Scientist: The target is a TKL protein kinase from Phytophthora: MKETDNSYVSVWEDPQLIALRLNANEIEDVRKIGGGAFADVWLVKYRGTQLFASKRLRKMQETQQNTHRFVEEIKMASKFDHPNIVMLVGAAWTIESELQALSEYMVGGDLREFLIYPHTPRTWTDRKLQIATDVIEALVYLHSFNPSVVHRDLKSRNILLSKEMQAKMTDFGVSRIMSEENTMTQGVGTSRWEAPEVLAGKEDYNQAADIFSFGVVRSIRSR

The starting minibinder is: MINLAALREEYKGNRALKEAEDDKELQEAVDEYKRSMLKLFLFYMRVDEEDDDDLSEEELKEMKRLFKEINKAQKRFKKYLKKYRRKLQ

Predicted structure:
Amino acid sequence: MKETDNSYVSVWEDPQLIALRLNANEIEDVRKIGGGAFADVWLVKYRGTQLFASKRLRKMQETQQNTHRFVEEIKMASKFDHPNIVMLVGAAWTIESELQALSEYMVGGDLREFLIYPHTPRTWTDRKLQIATDVIEALVYLHSFNPSVVHRDLKSRNILLSKEMQAKMTDFGVSRIMSEENTMTQGVGTSRWEAPEVLAGKEDYNQAADIFSFGVVRSIRSR
Amino acid sequence: MINLAALREEYKGNRALKEAEDDKELQEAVDEYKRSMLKLFLFYMRVDEEDDDDLSEEELKEMKRLFKEINKAQKRFKKYLKKYRRKLQ
Repeated sequence: MKETDNSYVSVWEDPQLIALRLNANEIEDVRKIGGGAFADVWLVKYRGTQLFASKRLRKMQETQQNTHRFVEEIKMASKFDHPNIVMLVGAAWTIESELQALSEYMVGGDLREFLIYPHTPRTWTDRKLQIATDVIEALVYLHSFNPSVVHRDLKSRNILLSKEMQAKMTDFGVSRIMSEENTMTQGVGTSRWEAPEVLAGKEDYNQAADIFSFGVVRSIRSR
Repeated sequence: MINLAALREEYKGNRALKEAEDDKELQEAVDEYKRSMLKLFLFYMRVDEEDDDDLSEEELKEMKRLFKEINKAQKRFKKYLKKYRRKLQ
């Protein structure tokens, strides 16, 4: 009965989601801090004191299918506990609607925004190396799962920075557990520079490509 | 039904890599894997600084070598991780 998906099971009865439940009445919106085509991210205050990031589907995107995918994203993120992966705190909803995922608030924003603004040249190489090291630590952690977890959408917008400039990986909506026969979806990464072995579709190289997608390299290069 | 930080603390207590800090062979495989990935990152940084969108034949050859090194290191990492997990059973 494991995850057979006669998907009649209400996501609101999912035991893993329920175990993560926070009281929505204790969450106060502060301001919108980000967003994309399917979701918005808000800065919120929990219990009057703690700041978190709250991810929510946009109203027009709140279909049953998208909600199910969002629940699976939350459940995936809840399995991770690593200093270089953005910590999922919990989830909240009101009467089977308005699902939001609360994660630690990354004051430094995303890496792409950080890379747009110039920095003094003397410290930039060390900062790039530390960010790369932080991301590599997260990737080794994910690849240590059995079977391995692959992010599949690693790019500078999915790397967030703490106040102390520690890099953490986020946005696991397209992550998956590697299987021996599954092909990586071409075009999940958007770089024009792909390793030849990755283009040939070898499984071992697909995990390596996760590490340094051209998206991350291009963002660093554009400065 | 409020999910507390206590649930998070329970999950934190069981991390394969943390539990294996004293397995020197596994830790050496982990370090080799990290170094191989860092070498690829440094290669990409160098290529970006050359202000040339096309990789030379020598650069393409080096990139292939770096991916082979990563693949080899990954296989050793998974081998020793699997060996360590069997010890725990």

All structures and binding outcomes here are computed, not measured.

Scientist: D54N changes the binder's loop residue Asp54, which has no steady target contact. Would this mutant lose grip?

Colleague: No, its predicted grip stays about the same. Asn54 makes no lasting contact either, so this charge seems to matter little. The starting design remains the running best.

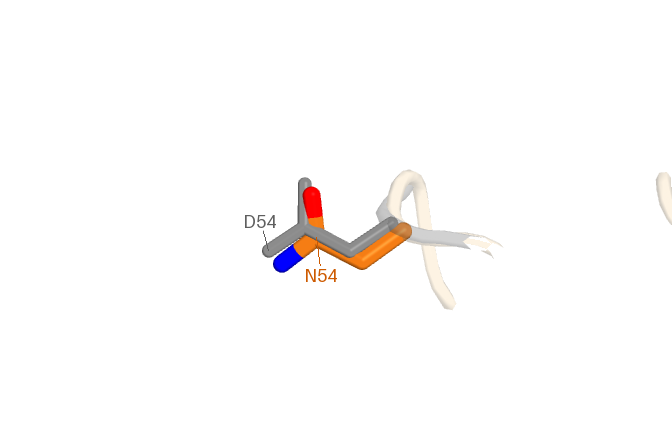
D54N, with no target residue near enough to draw; close-ups show old side chains in gray, new ones in orange and target residues in blue. The close-ups each come from a single predicted structure, whose polar contacts are dashed; the discussion ignores those that don't recur across predictions.

Scientist: Next come N3S and L7K. The binder's Asn3 and Leu7 both touch target Ala19, and Asn3 also hydrogen-bonds to its backbone and meets Leu20. Is this mutant expected to bind less well?

Colleague: No, comparable binding is predicted, and neither substitution is kept. Ser3 lets go, but in a shifted pose Lys7 takes over the hydrogen bond to Ala19, perhaps compensating.

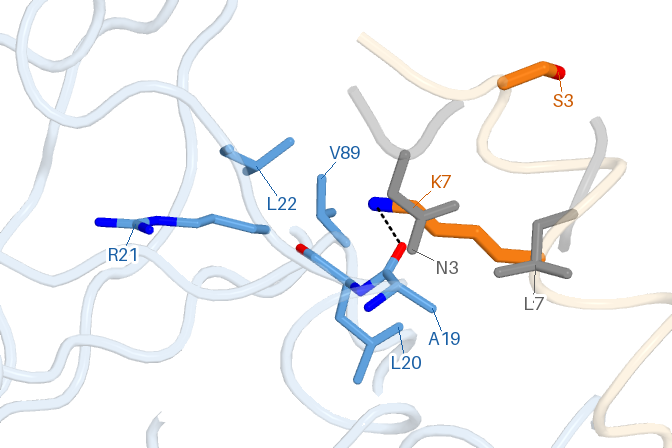
N3S and L7K, near target Ala19 and Leu20.

Scientist: V30L and K68Q alter the binder's third and fourth helices, where Val30 grazes target Val140 and Lys68 grazes Glu197. How does this mutant stack up?

Colleague: Far behind the running best, by prediction. Leu30 rests against Val140, Gln68 has no steady partner, and the shifted binder loses its Phe77 contact with target His143. Either added bulk or lost charge could be responsible.

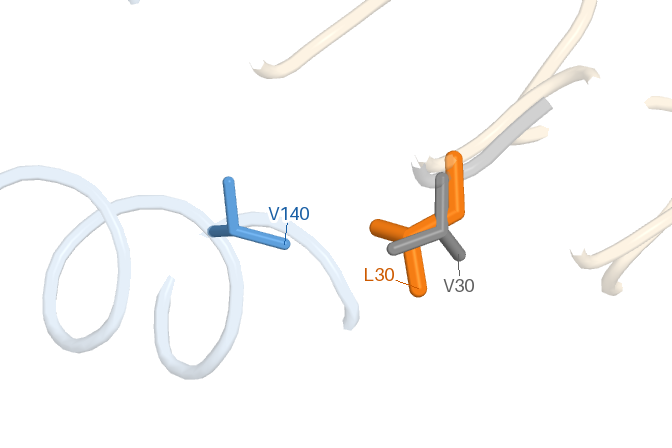
V30L, beside target Val140.

Scientist: Take Y33I with Q74T. Binder Tyr33 packs against target Val140 and hydrogen-bonds to His143, while binder Gln74 hydrogen-bonds to Gln207. Would the grip loosen?

Colleague: Yes, the predicted grip loosens greatly, and no reliable pose emerges. Isoleucine lacks tyrosine's hydroxyl and threonine lacks glutamine's reach, so either hydrogen bond might be missed.

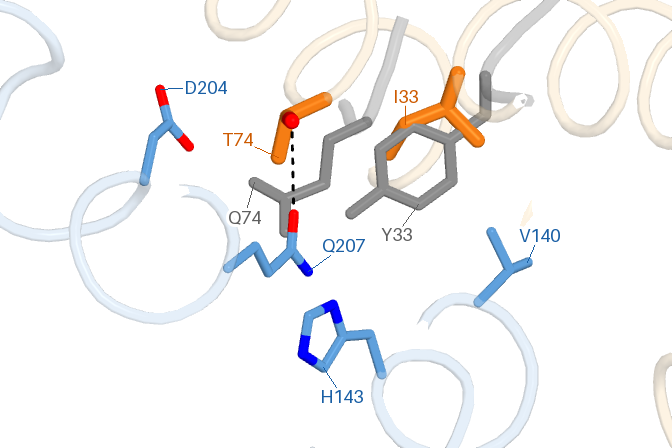
Y33I and Q74T, with target Val140, His143 and Gln207.

Scientist: Q74W replaces that same partner of Gln207, and F77I replaces a fourth-helix ring lying on target Val140, His143 and Ser144. Is weaker binding predicted?

Colleague: Yes, far weaker binding is predicted, again without a trustworthy pose. Tryptophan may crowd a polar spot, or isoleucine may cover too little of the ring's patch.

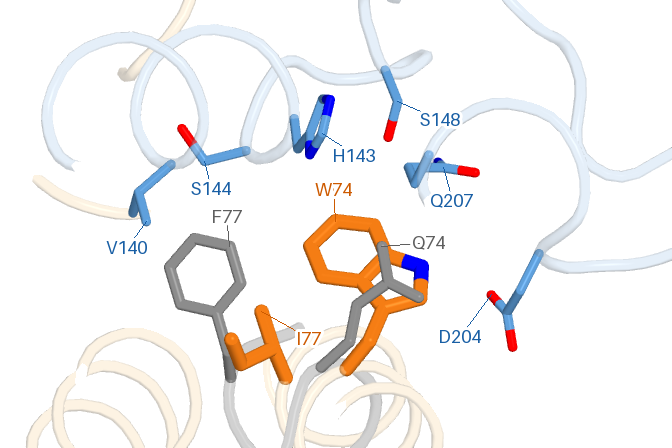
Q74W and F77I, with target Val140, His143, Ser144 and Gln207.

Scientist: How does L17W with D54E compare? Leu17, in the binder's second helix, touches target Val140 and Ser144, while Asp54 has no steady partner.

Colleague: It comes out ahead in predicted binding and becomes the running best, with both substitutions. The pose shifts, and Trp17 reaches target Tyr141 as well as the old partners, though binder Lys34 leaves Val140. Glu54 stays unengaged, so the broad ring is the likelier cause, but it isn't tested alone.

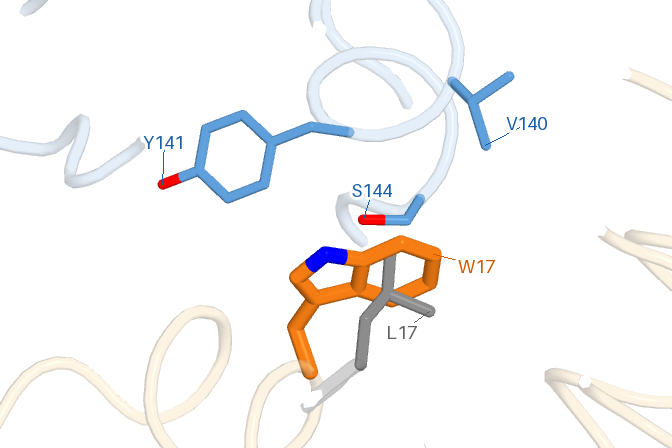
L17W, with target Val140, Tyr141 and Ser144.

Scientist: D48I changes Asp48 in the binder's third helix, which touches target Ser219 and Arg221 and makes a backbone hydrogen bond to the latter. Would it lose grip?

Colleague: Yes, its modelled grip loosens. Ile48 holds no steady contact, and the binder shifts, picking up contacts elsewhere that apparently don't compensate. A greasy, branched side chain may suit this polar edge poorly.

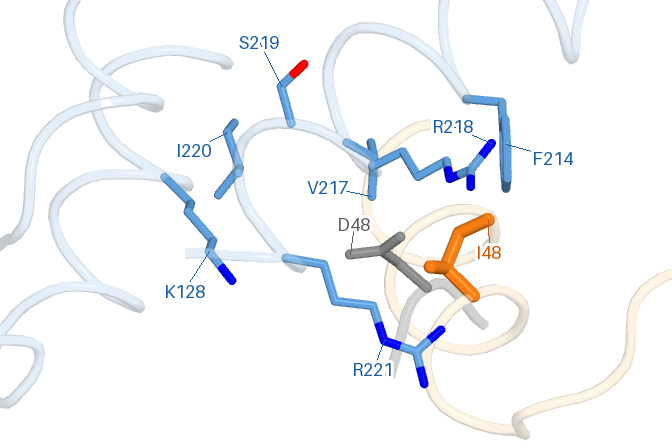
D48I, near target Ser219 and Arg221.

Scientist: R8Q alters the binder's first helix, where Arg8 hydrogen-bonds to the backbones of target Ser78, Phe80 and Leu88 and lies against Asp81. Is it expected to bind less well than the running best?

Colleague: Yes, weaker binding is predicted. Gln8 only brushes Phe80. Arginine's long, charged side chain can donate several hydrogen bonds at once, which the shorter glutamine probably cannot match.

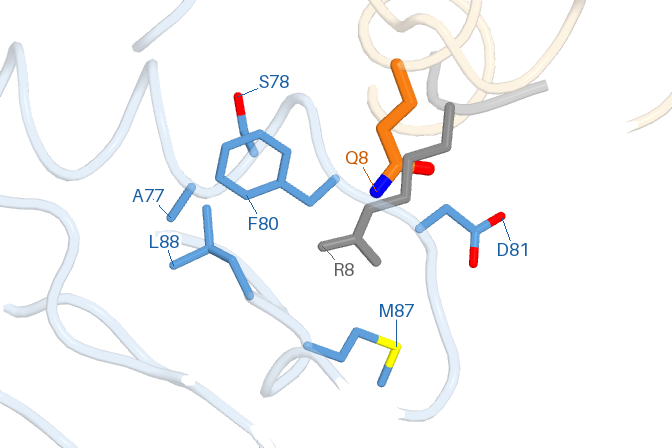
R8Q, with target Ser78, Phe80, Asp81 and Leu88.

Scientist: K64R and K78F both sit in the binder's fourth helix. Lys64 touches target Leu199, and Lys78 forms a salt bridge with Asp204. How does this mutant stack up?

Colleague: Far behind, as modelled. Arg64 has no steady contact, Phe78 leans on target Gln207, and the shifted pose pulls binder Trp17 off Val140 and Tyr141. Losing the salt bridge may contribute, but the substitutions can't be separated.

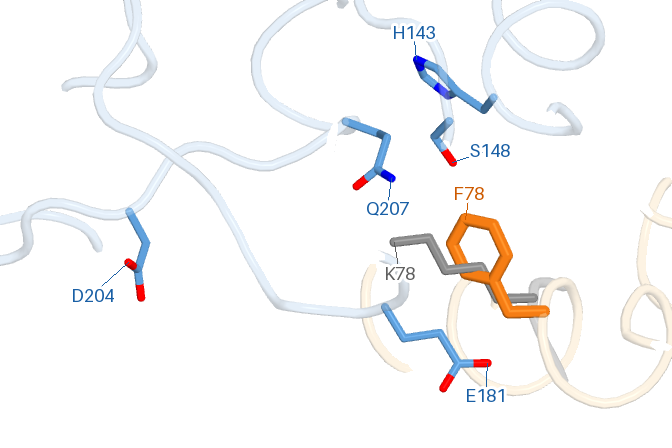
K78F, near target Asp204 and Gln207.

Scientist: N14P replaces Asn14 in the binder's second helix, which hydrogen-bonds to target Tyr141 and the backbone of Lys79. Would the grip loosen?

Colleague: Yes, it is predicted to loosen. Pro14 nestles against target Tyr141 and Phe145 in a shifted pose. Proline cannot donate hydrogen bonds, and the new packing seems a poor trade.

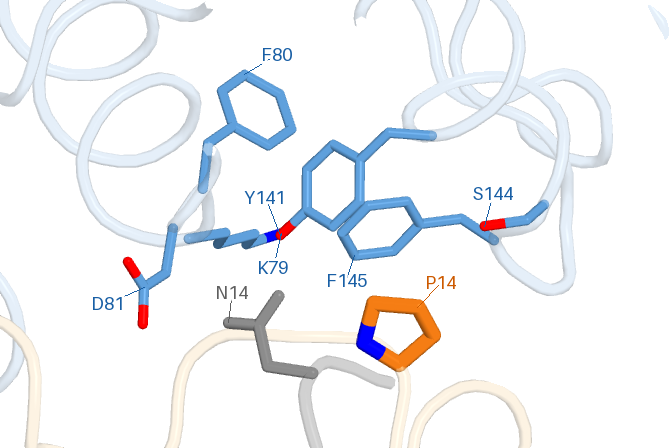
N14P, with target Lys79, Tyr141 and Phe145.

Scientist: L38I and L40Y change the binder's third helix, where Leu38 meets target Ile136 and Leu40 meets Ile211. Is weaker binding expected?

Colleague: Yes, much weaker binding is expected. Tyr40 keeps Ile211, and Ile38 adds target Ala132 and Thr133 to Ile136, yet the binder shifts and its Trp17 again leaves Val140 and Tyr141. Reshaping this hydrophobic face may disturb the fit farther away.

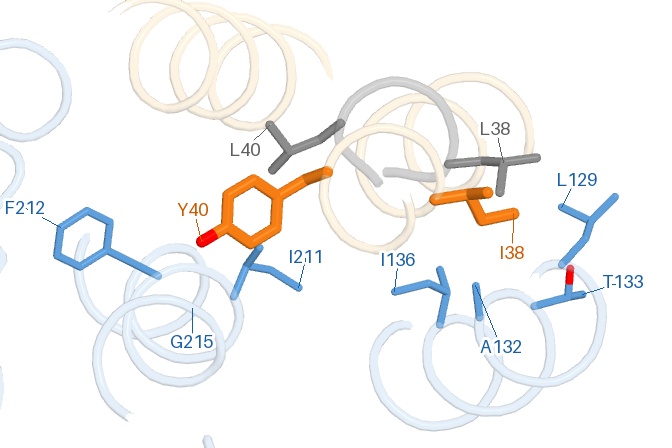
L38I and L40Y, with target Ala132, Thr133, Ile136 and Ile211.

Scientist: D48R reverses the charge of binder Asp48, which sits against target Ser219 and Arg221. How does it compare with the running best?

Colleague: Roughly level in prediction, so Asp48 stays. Arg48 has no lasting contact, while the shifted binder's Phe41 gains target Leu129. Isoleucine also lost the aspartate's contacts, so that loss alone can't explain its result. Polarity may matter more here than charge.

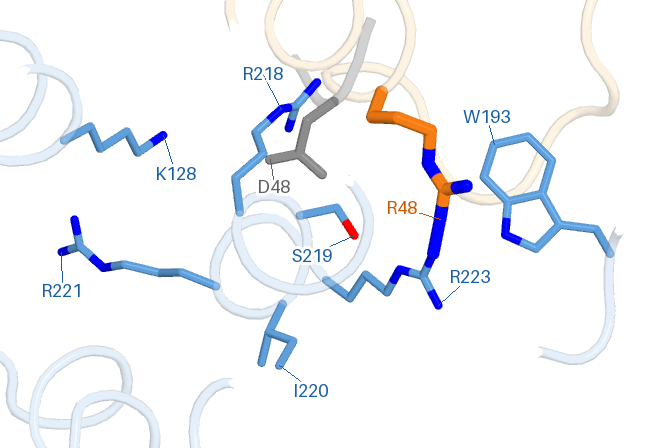
D48R, near target Ser219 and Arg221.

Scientist: G13D adds a side chain in the binder's second helix, where Gly13 has no steady target contact. Would it lose grip?

Colleague: No, its predicted grip tightens, and Asp13 joins the running best. It packs against target Phe145 and hydrogen-bonds to the backbone of Asn146. A short hydrogen-bond acceptor seems well suited to this loop.

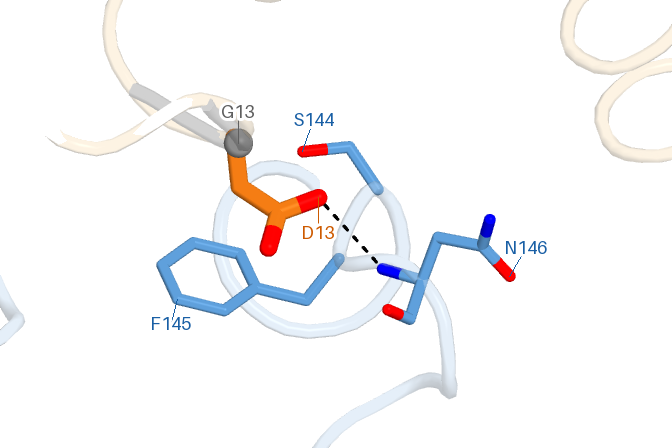
G13D, with target Phe145 and Asn146.

Scientist: L7R and Y84R change the binder's first and fourth helices. Neither Leu7 nor Tyr84 steadily touches the target in the running best. Is this mutant expected to bind less well?

Colleague: Yes, far weaker binding is predicted. Arg84 stays unengaged, while Arg7 reaches target Met87 and the backbone of Val89. The pose shifts, and the binder loses Leu4's contact with Leu20, Tyr11's with Lys79 and Arg8's bond to Leu88. Arg7 may displace its neighbours, though Arg84 could also matter.

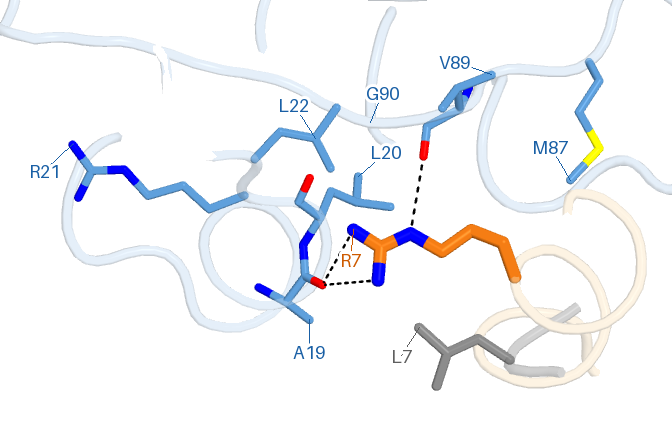
L7R, near target Met87 and Val89.

Scientist: Now D13Y with Q74E. Binder Asp13 holds target Phe145 and Asn146, and binder Gln74 now touches Asn206. How does this mutant stack up?

Colleague: Far behind in predicted binding. Glu74 hydrogen-bonds to target Gln207, and Tyr13 touches Lys79 and Phe145 but lacks the Asn146 bond. In the shifted pose, binder Tyr11 loses Lys79 and Phe145, suggesting the tyrosines compete. Still, every mutant changing Gln74 fares badly, always alongside another substitution.

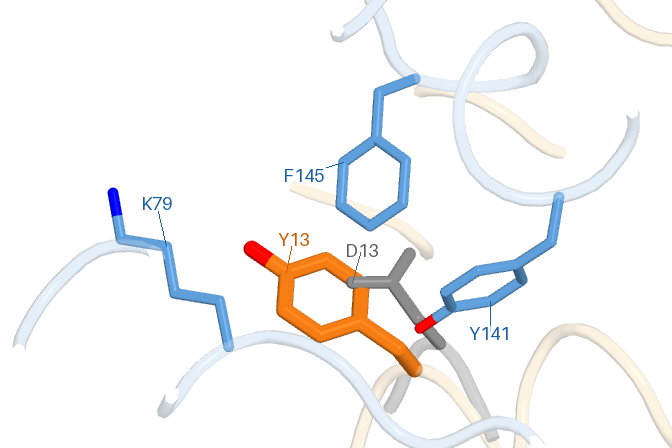
D13Y, with target Lys79, Tyr141 and Phe145.

Scientist: Which design is best overall?

Colleague: The one carrying G13D, L17W and D54E, predicted to bind far better than the start: MINLAALREEYKDNRAWKEAEDDKELQEAVDEYKRSMLKLFLFYMRVDEEDDDELSEEELKEMKRLFKEINKAQKRFKKYLKKYRRKLQ

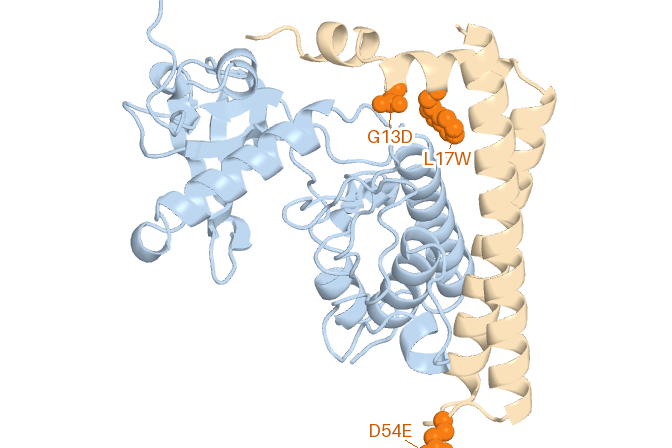
The final complex, with the target pale blue, the binder pale orange and side chains that differ from the start as orange spheres.

Scientist: What does this target want from a binder?

Colleague: The predictions favor hydrophobic binder residues Met37, Leu38, Phe41 and Tyr44 across target Ala132, Ile136, Phe212, Val217 and Ile220, with binder Lys34 pairing with Glu137. They favor aromatics at binder positions 17, 33 and 77 over target Val140, Tyr141, His143 and Ser144, though those positions are only changed in paired substitutions.

The clearest evidence supports binder residues that hydrogen-bond to target backbone: a long donor in Arg8, a small amide in Asn14 and a short acceptor in Asp13. Binder position 48 seems to prefer a polar residue, and Gln74 is safest retained. The predictions argue against shortening Arg8, putting proline at 14 or isoleucine at 48, and adding contacts that cost neighbouring residues their established ones.